# Designing a minibinder against an SCP1.201-like deaminase

The target was an SCP1.201-like deaminase from Pseudonocardiaceae.

Target sequence: MHGRWVGPDGTAHAIVSGHDDVLTPRVNNVLREAGCPMLPASTAADVELKLAVLMRDSGIRHAIVVTNNTPCQGPLGCDTLLPVVLPEGYALTVYGPNNYRRTFRGGAEPWWR

Starting binder sequence: DNNNDPAIPMLPIDEDKLEEYLRWYKRAIKVLKQLVKENEKDKDDKDFVKALKRAIKDLKAVVKILEKKIKARQ

This is the structural model for those sequences.
């Protein structure tokens, strides 16, 4: 699985799924600080959440990512966790296969409290 | 068609940052168009190219909105 994302510098950057020695622990740490009861999250290696924590840690408030995959669903799915990992005032727009298109705005309360 | 509108983030845009956002979106369009050219001949990337084209279409719509806002403020 792979993606290309565009942020404030106006260039395309590659991102791929799979464990990242920096970003995947950062995703799990953000979730731990939010009180997530089920860690480590398998989705911490996914493109969407790795990009979200990169945005969070770098101060990138808006990005667009085009992927060859659709965000997974569920209690720890990227569709659920993106609004939790992204801070308020941040947004990520995801384009994927089968006409998938969604903007995730940060600042949501997690479902676990 | 599994479309979860809205396609373009409804970010608050400060009136004093309109030109900055316009520059960002125009540059993103150019990059995405180049990615289309690089990937359009690969049959395994057909859905990826379609997604790139949808993003370009959405960004062009935002650019037109921003250009109108900038002209209205002059």
């Amino acid at each position: 699985m792979h993606g290309r994302w565009v942020g404030p510098d106006g260039t395309a950057h590659a991102i791929v799924s799979g464990h990242d020695d920096v970003l995947t622990p950062r995703v799990n740490n953000v979730l731990r600080e939010a009180g997530c009861p089920m860690l480590p999250a398998s989705t911490a290696a996914d493109v969407e959440l790795k990009l979200a924590v990169l945005m969070r840690d770098s101060g990138i408030r808006h990005a667009i990512v085009v992927t060859n995959n659709t965000p997974c669903q569920g209690p720890l799915g990227c569709d659920t966790l993106l609004p939790v990992v992204l801070p308020e005032g941040y947004a990520l727009t995801v384009y994927g296969p089968n006409n998938y298109r969604r903007t995730f705005r940060g600042g949501a309360e997690p479902w676990w409290r | 068609d599994n479309n979860n509108d809205p396609a373009i983030p409804m970010l608050p845009i400060d009136e004093d940052k309109l030109e900055e956002y316009l520059r960002w979106y125009k540059r993103a369009i150019k990059v995405l168009k180049q990615l289309v050219k690089e990937n359009e001949k690969d049959k395994d990337d057909k859905d990826f190219v379609k997604a790139l084209k949808r993003a370009i279409k959405d960004l062009k719509a935002v650019v037109k909105i921003l250009e109108k806002k900038i002209k209205a403020r002059q």

All structures and outcomes below are computational predictions, untested in the laboratory.

## 1. Tyrosine 25 to isoleucine and arginine 54 to glutamate

In the binder's first helix, Tyr25 rested against target His62. In its second, Arg54 touched target Tyr95 and Asn99, hydrogen-bonded to the Asn99 backbone and lay near the like-charged Arg101.

The candidate bearing both mutations was predicted to stick less well than the starting design, which remained the template. Ile25 made no lasting contact, and Glu54 only grazed Tyr95 and Asn99. The lost contacts probably outweighed any relief of charge repulsion, though either mutation could have been responsible.

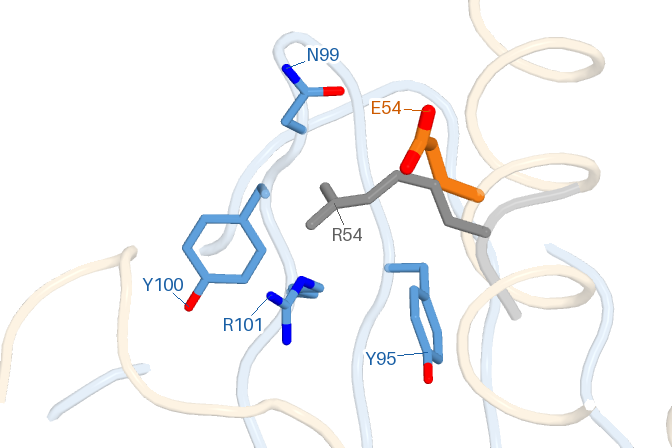
Arginine 54 to glutamate near target Tyr95, Asn99 and Arg101, with the old side chain gray, the new one orange and target residues blue. In every panel, a dashed line is a polar contact in that particular model; the description keeps to bonds found in a majority of the models.

## 2. Leucine 32 to arginine and leucine 35 to methionine

Both sites lay in the binder's first helix, where Leu32 brushed target Val6 and Val66, and Leu35 leaned on target Arg4.

With these mutations, the predicted grip was far worse, and the template stayed. No reliable complex emerged. A charge beside two valines may have been costly, but the methionine could also have contributed.

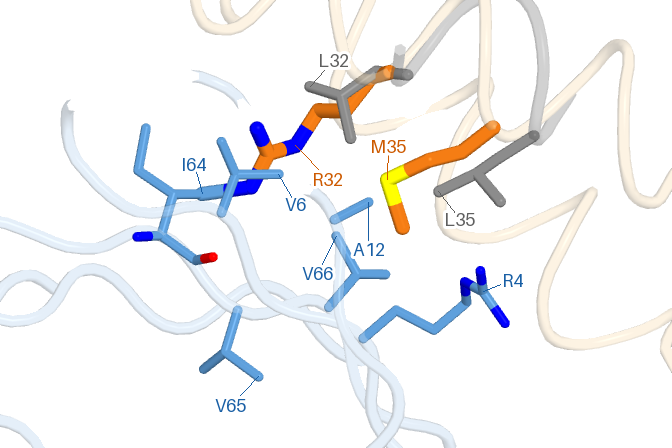
Leucine 32 to arginine and leucine 35 to methionine near target Arg4, Val6 and Val66.

## 3. Valine 31 to alanine

Val31, in the binder's first helix, sat against Thr11 and Ala12 of a target loop.

Once this mutation was made, the modelled interaction was strengthened, and the candidate became the template. Ala31 only skimmed target Gly10, Thr11 and Ala12. Elsewhere, binder Pro9 reached target Thr93, while binder Leu59 eased off target Ile64. A smaller side chain perhaps let the helix settle more comfortably against the loop.

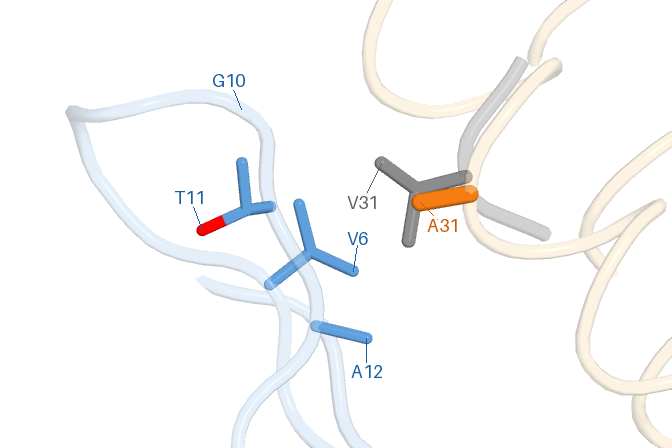
Valine 31 to alanine beside target Gly10, Thr11 and Ala12.

## 4. Alanine 55 to isoleucine

Ala55, in the binder's second helix, lay against Tyr95 on a target strand.

Modelled with the target, this variant seemed a far weaker binder and was dropped. It found no dependable placement, suggesting that the space accommodated a methyl group but not a bulky, branched side chain.

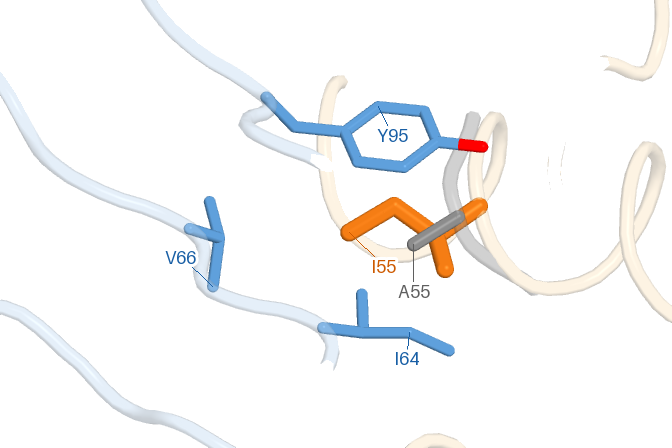
Alanine 55 to isoleucine near target Ile64, Val66 and Tyr95.

## 5. Proline 6 to histidine

Pro6, in the binder's N-terminal loop, had no persistent target contact.

In the predictions, this mutant looked like a wash, so the template stood. His6 formed a backbone hydrogen bond to target Arg101, but binder Trp24 lost contact with target Val6. Such small shifts may have cancelled out.

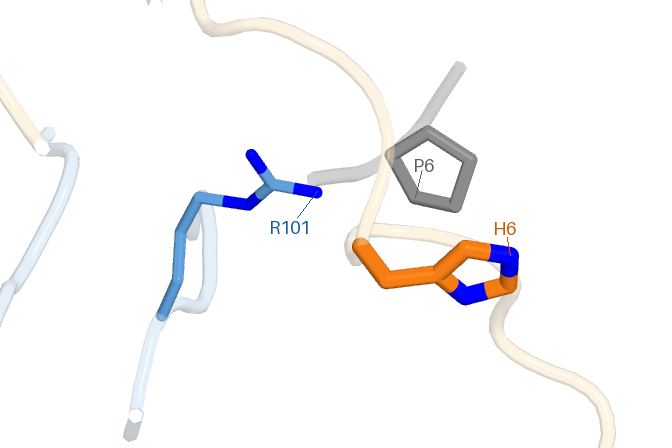
Proline 6 to histidine near target Arg101, with the old binder overlaid on the new pose.

## 6. Leucine 52 to arginine

Leu52, in the binder's second helix, made a hydrophobic contact with target Val66.

The binder bearing arginine was predicted to stick far less well and was discarded. The model could not place it with confidence. Burying a charge against valine, close to target Arg4, was probably unfavorable.

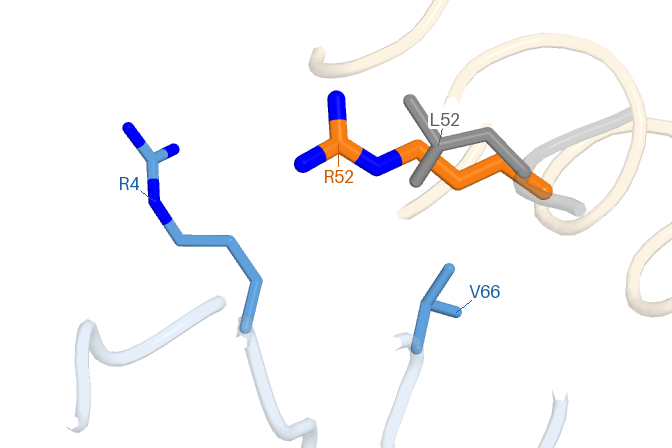
Leucine 52 to arginine near target Arg4 and Val66.

## 7. Aspartate 58 to alanine

Asp58, in the binder's second helix, touched target Tyr95 and Arg101, hydrogen-bonding to the former and forming a salt bridge with the latter.

With alanine, the computed grip was worse, and the template was kept. Ala58 scarcely reached Tyr95. It apparently gave up both polar interactions without offering enough surface to compensate.

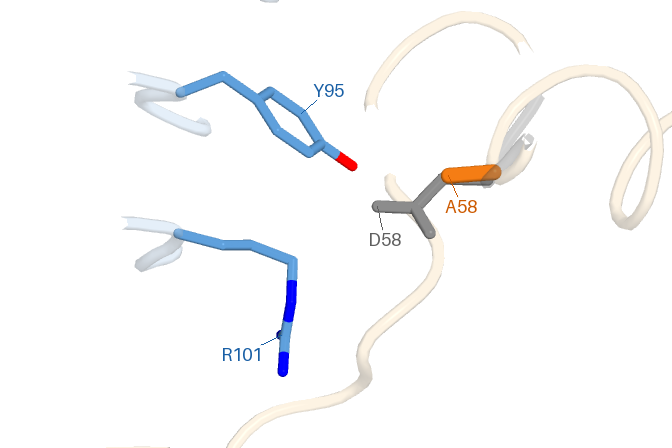
Aspartate 58 to alanine beside target Tyr95 and Arg101.

## 8. Leucine 35 to tyrosine

Leu35 of the binder's first helix rested on target Arg4.

Once tyrosine was introduced, the predicted interaction was severely undermined, and the mutation was dropped. Tyr35 touched both target Arg4 and Ala12, while binder Pro9 left target Thr93. The contacts did not explain so large a loss, although the ring may have fitted awkwardly.

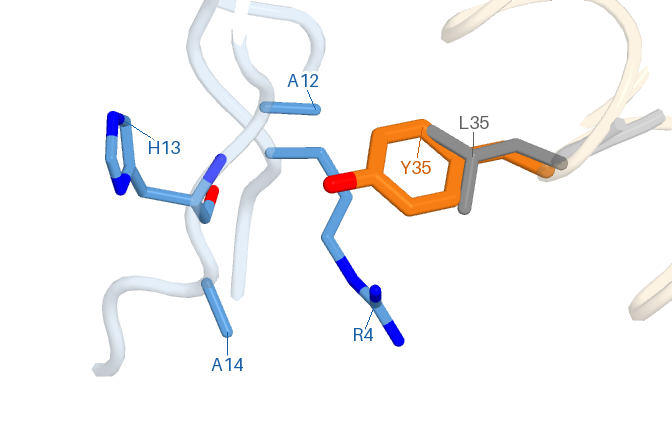
Leucine 35 to tyrosine near target Arg4 and Ala12.

## 9. Asparagine 3 to serine

Asn3, near the binder's N-terminus, had no regular partner on the target.

The modelled variant seemed no different as a binder and was not adopted. Ser3 also stayed clear of the target, presumably leaving the interface undisturbed.

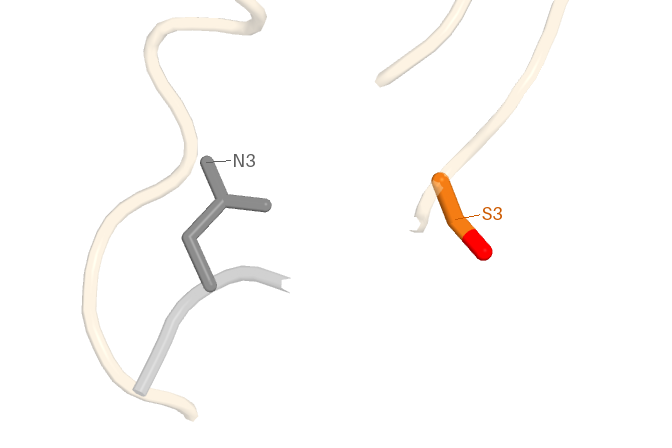
Asparagine 3 to serine, with the old binder overlaid on the new pose and no target residue close enough to draw.

## 10. Methionine 10 to tyrosine

Met10, in the binder's N-terminal loop, lightly touched target His62.

Computationally, this mutant looked like a draw, and the template remained. Tyr10 spread across target His62, Ala91 and Arg105. Holding a loop in place may have cost as much as the added contacts supplied.

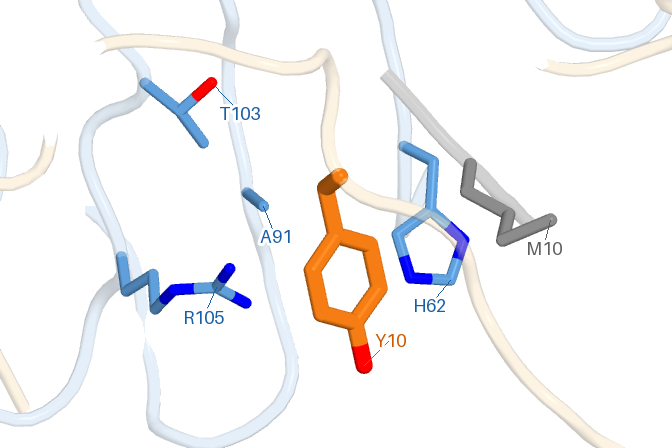
Methionine 10 to tyrosine near target His62, Ala91 and Arg105.

## 11. Alanine 28 to valine and leucine 35 to methionine

In the binder's first helix, Ala28 shared a backbone hydrogen bond with target Gly10, and Leu35 contacted target Arg4.

The candidate bearing this pair was predicted to stick far worse than the template and was set aside. Val28 met target Val6 but lost the hydrogen bond, while Met35 touched target Arg4 and Ala12. Valine may have crowded a close approach, but Met35 also featured in candidate 2, and neither mutation was tested alone.

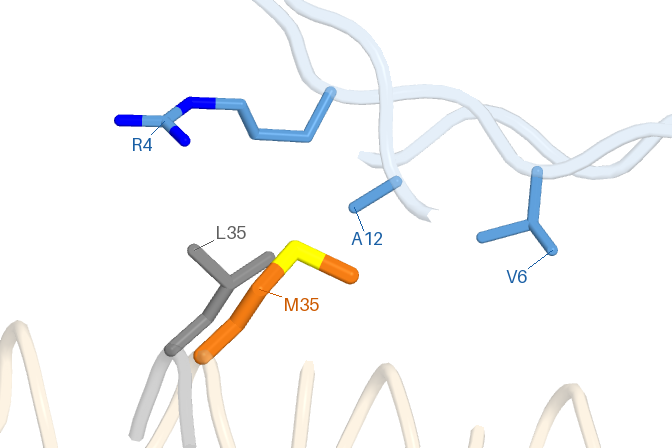
Leucine 35 to methionine near target Arg4, Val6 and Ala12.

## 12. Arginine 54 to asparagine and leucine 59 to threonine

In the binder's second helix, Arg54 touched target Tyr95, Asn99 and the like-charged Arg101, and hydrogen-bonded to the Asn99 backbone. Leu59 just brushed target Ile64.

With both mutations, the binder was predicted to grip better, and it became the template. Asn54 lay against Tyr95 and hydrogen-bonded to Asn99, while Thr59 remained marginal at Ile64. A neutral amide plausibly kept useful contacts without repelling Arg101, but its contribution could not be separated from the threonine's.

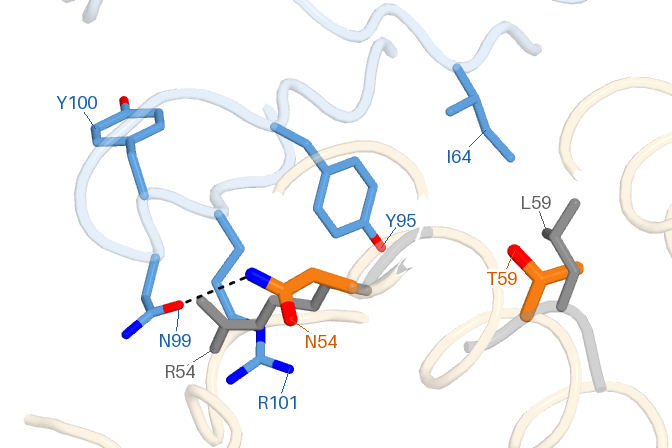
Arginine 54 to asparagine and leucine 59 to threonine near target Ile64, Tyr95, Asn99 and Arg101.

## 13. Aspartate 58 to tryptophan

Binder Asp58 still had its hydrogen bond to target Tyr95 and its salt bridge with target Arg101.

Once tryptophan was in place, the modelled interaction was preserved at about the same level, and the template was retained. Trp58 lay against both residues, although binder Asn54 lost its hydrogen bond to target Asn99. The broad ring probably made up for the missing polar interactions, as alanine could not.

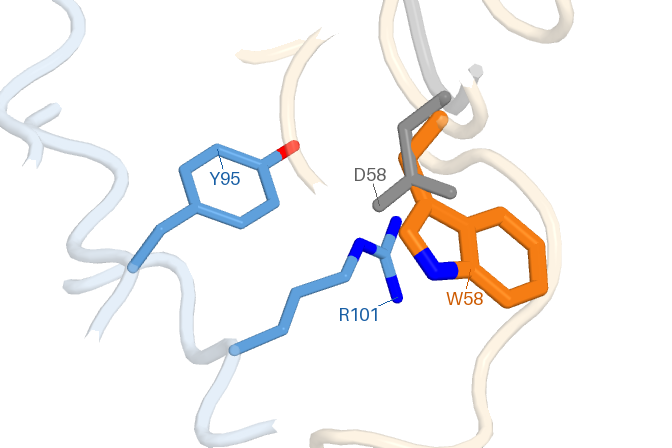
Aspartate 58 to tryptophan beside target Tyr95 and Arg101.

## 14. Tryptophan 24 to phenylalanine

Trp24, in the binder's first helix, touched target Val6, Gly7, Pro8 and Ile64, and hydrogen-bonded to the Gly7 backbone.

In the modelled complex, this variant seemed a stronger binder and became the template. Phe24 gave up the hydrogen bond and nestled against target Gly7, His62, Ala63 and Ile64. Binder Pro9 and Leu11 gained backbone hydrogen bonds to target Arg105, and binder Pro6 reached target Arg101. The smaller ring perhaps fitted the strand surface better, letting the binder's loop reposition.

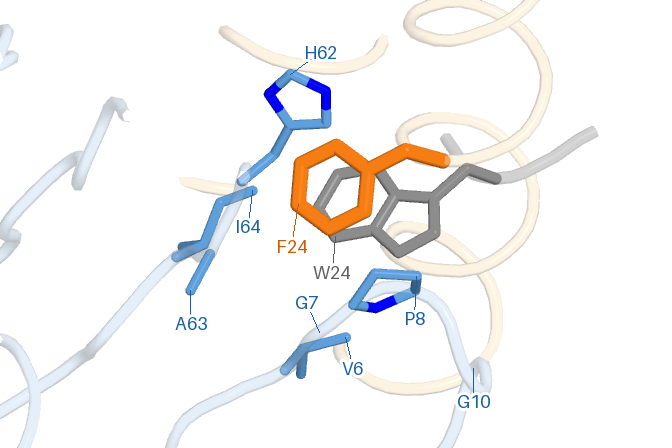
Tryptophan 24 to phenylalanine among target Gly7, Pro8, His62, Ala63 and Ile64.

## 15. Proline 6 to alanine and proline 9 to alanine

In the binder's N-terminal loop, Pro6 touched target Arg101, and the Pro9 backbone hydrogen-bonded to target Arg105.

By prediction, the double mutant looked like an even trade, so the template stayed. The alanines kept both interactions, suggesting that neither needed a proline ring.

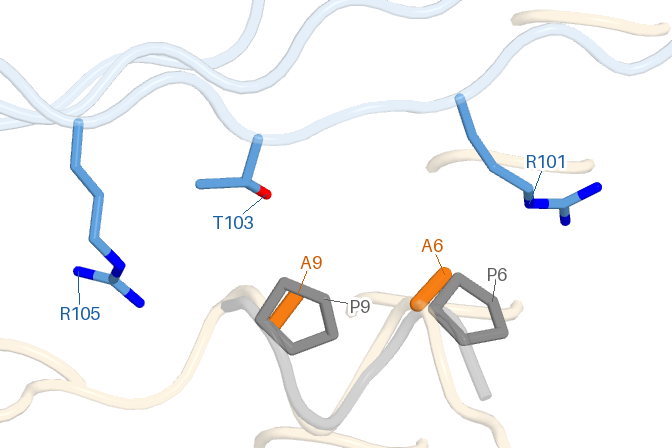
Proline 6 to alanine and proline 9 to alanine near target Arg101, Thr103 and Arg105.

## 16. Asparagine 54 to glutamate

Binder Asn54 contacted target Tyr95 and Arg101 and hydrogen-bonded to target Asn99.

The binder bearing glutamate was predicted to stick far worse and was rejected. Glu54 kept only the Tyr95 contact and formed no salt bridge with Arg101. Hydrogen bonds from binder Pro9 to target Arg105 and from binder Glu20 to target His62 also vanished. As in candidate 1, glutamate seemed a poor partner for Asn99, perhaps because its side chain cannot donate a hydrogen bond.

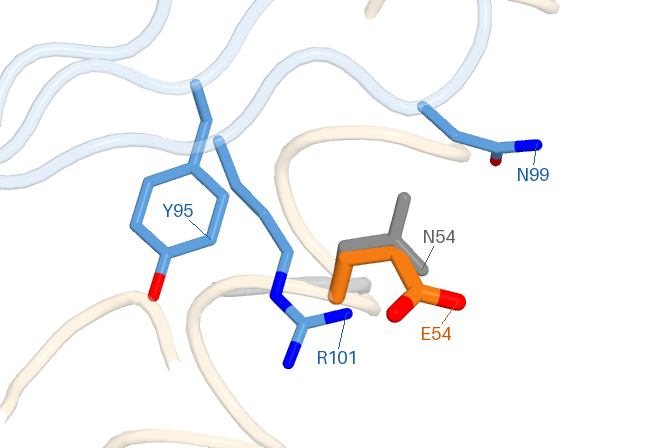
Asparagine 54 to glutamate near target Tyr95, Asn99 and Arg101.

## What the predictions favored

The best design was candidate 14, predicted to bind far better than the start, with a confidently modelled interface. It carried tryptophan 24 to phenylalanine, valine 31 to alanine, arginine 54 to asparagine and leucine 59 to threonine.

Final binder sequence: DNNNDPAIPMLPIDEDKLEEYLRFYKRAIKALKQLVKENEKDKDDKDFVKALKNAIKDTKAVVKILEKKIKARQ

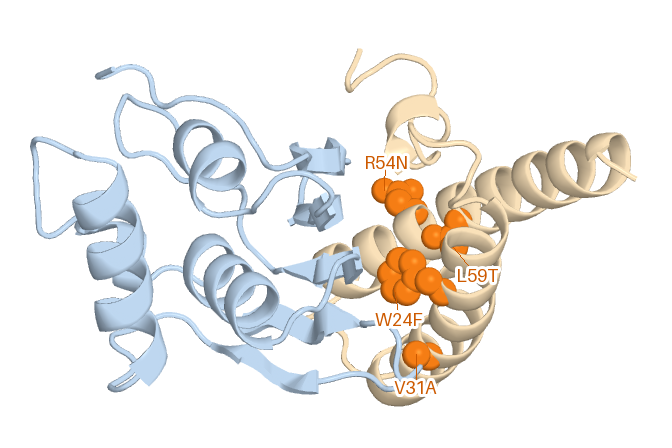
The final complex, with the target pale blue, the binder pale orange and side chains that differ from the start as orange spheres.

On the binder's first helix, the predictions favored a compact aromatic, Phe24, against target His62 to Ile64, a small Ala31 beside target Thr11, and Leu35 against target Arg4. Binder Glu20 and Tyr21 added hydrogen bonds to target His62.

On the second helix, they favored hydrophobic Leu52 against target Val66, where binder Phe48 also rested, and small Ala55 against target Tyr95. Position 54 did best with a neutral hydrogen bond partner for target Asn99, though asparagine arrived together with Thr59. Position 58 needed to engage target Tyr95 and Arg101, through either aspartate's polar bonds or tryptophan's surface. The binder's N-terminal loop held target Arg105 largely through its backbone and tolerated every substitution tried.

The changes to avoid in the binder were extra bulk at 55, tyrosine at 35, arginine at 52, glutamate at 54 and alanine at 58. Arg32, Val28, Met35 and Ile25 remained suspect, having appeared only in pairs with weaker predicted binding.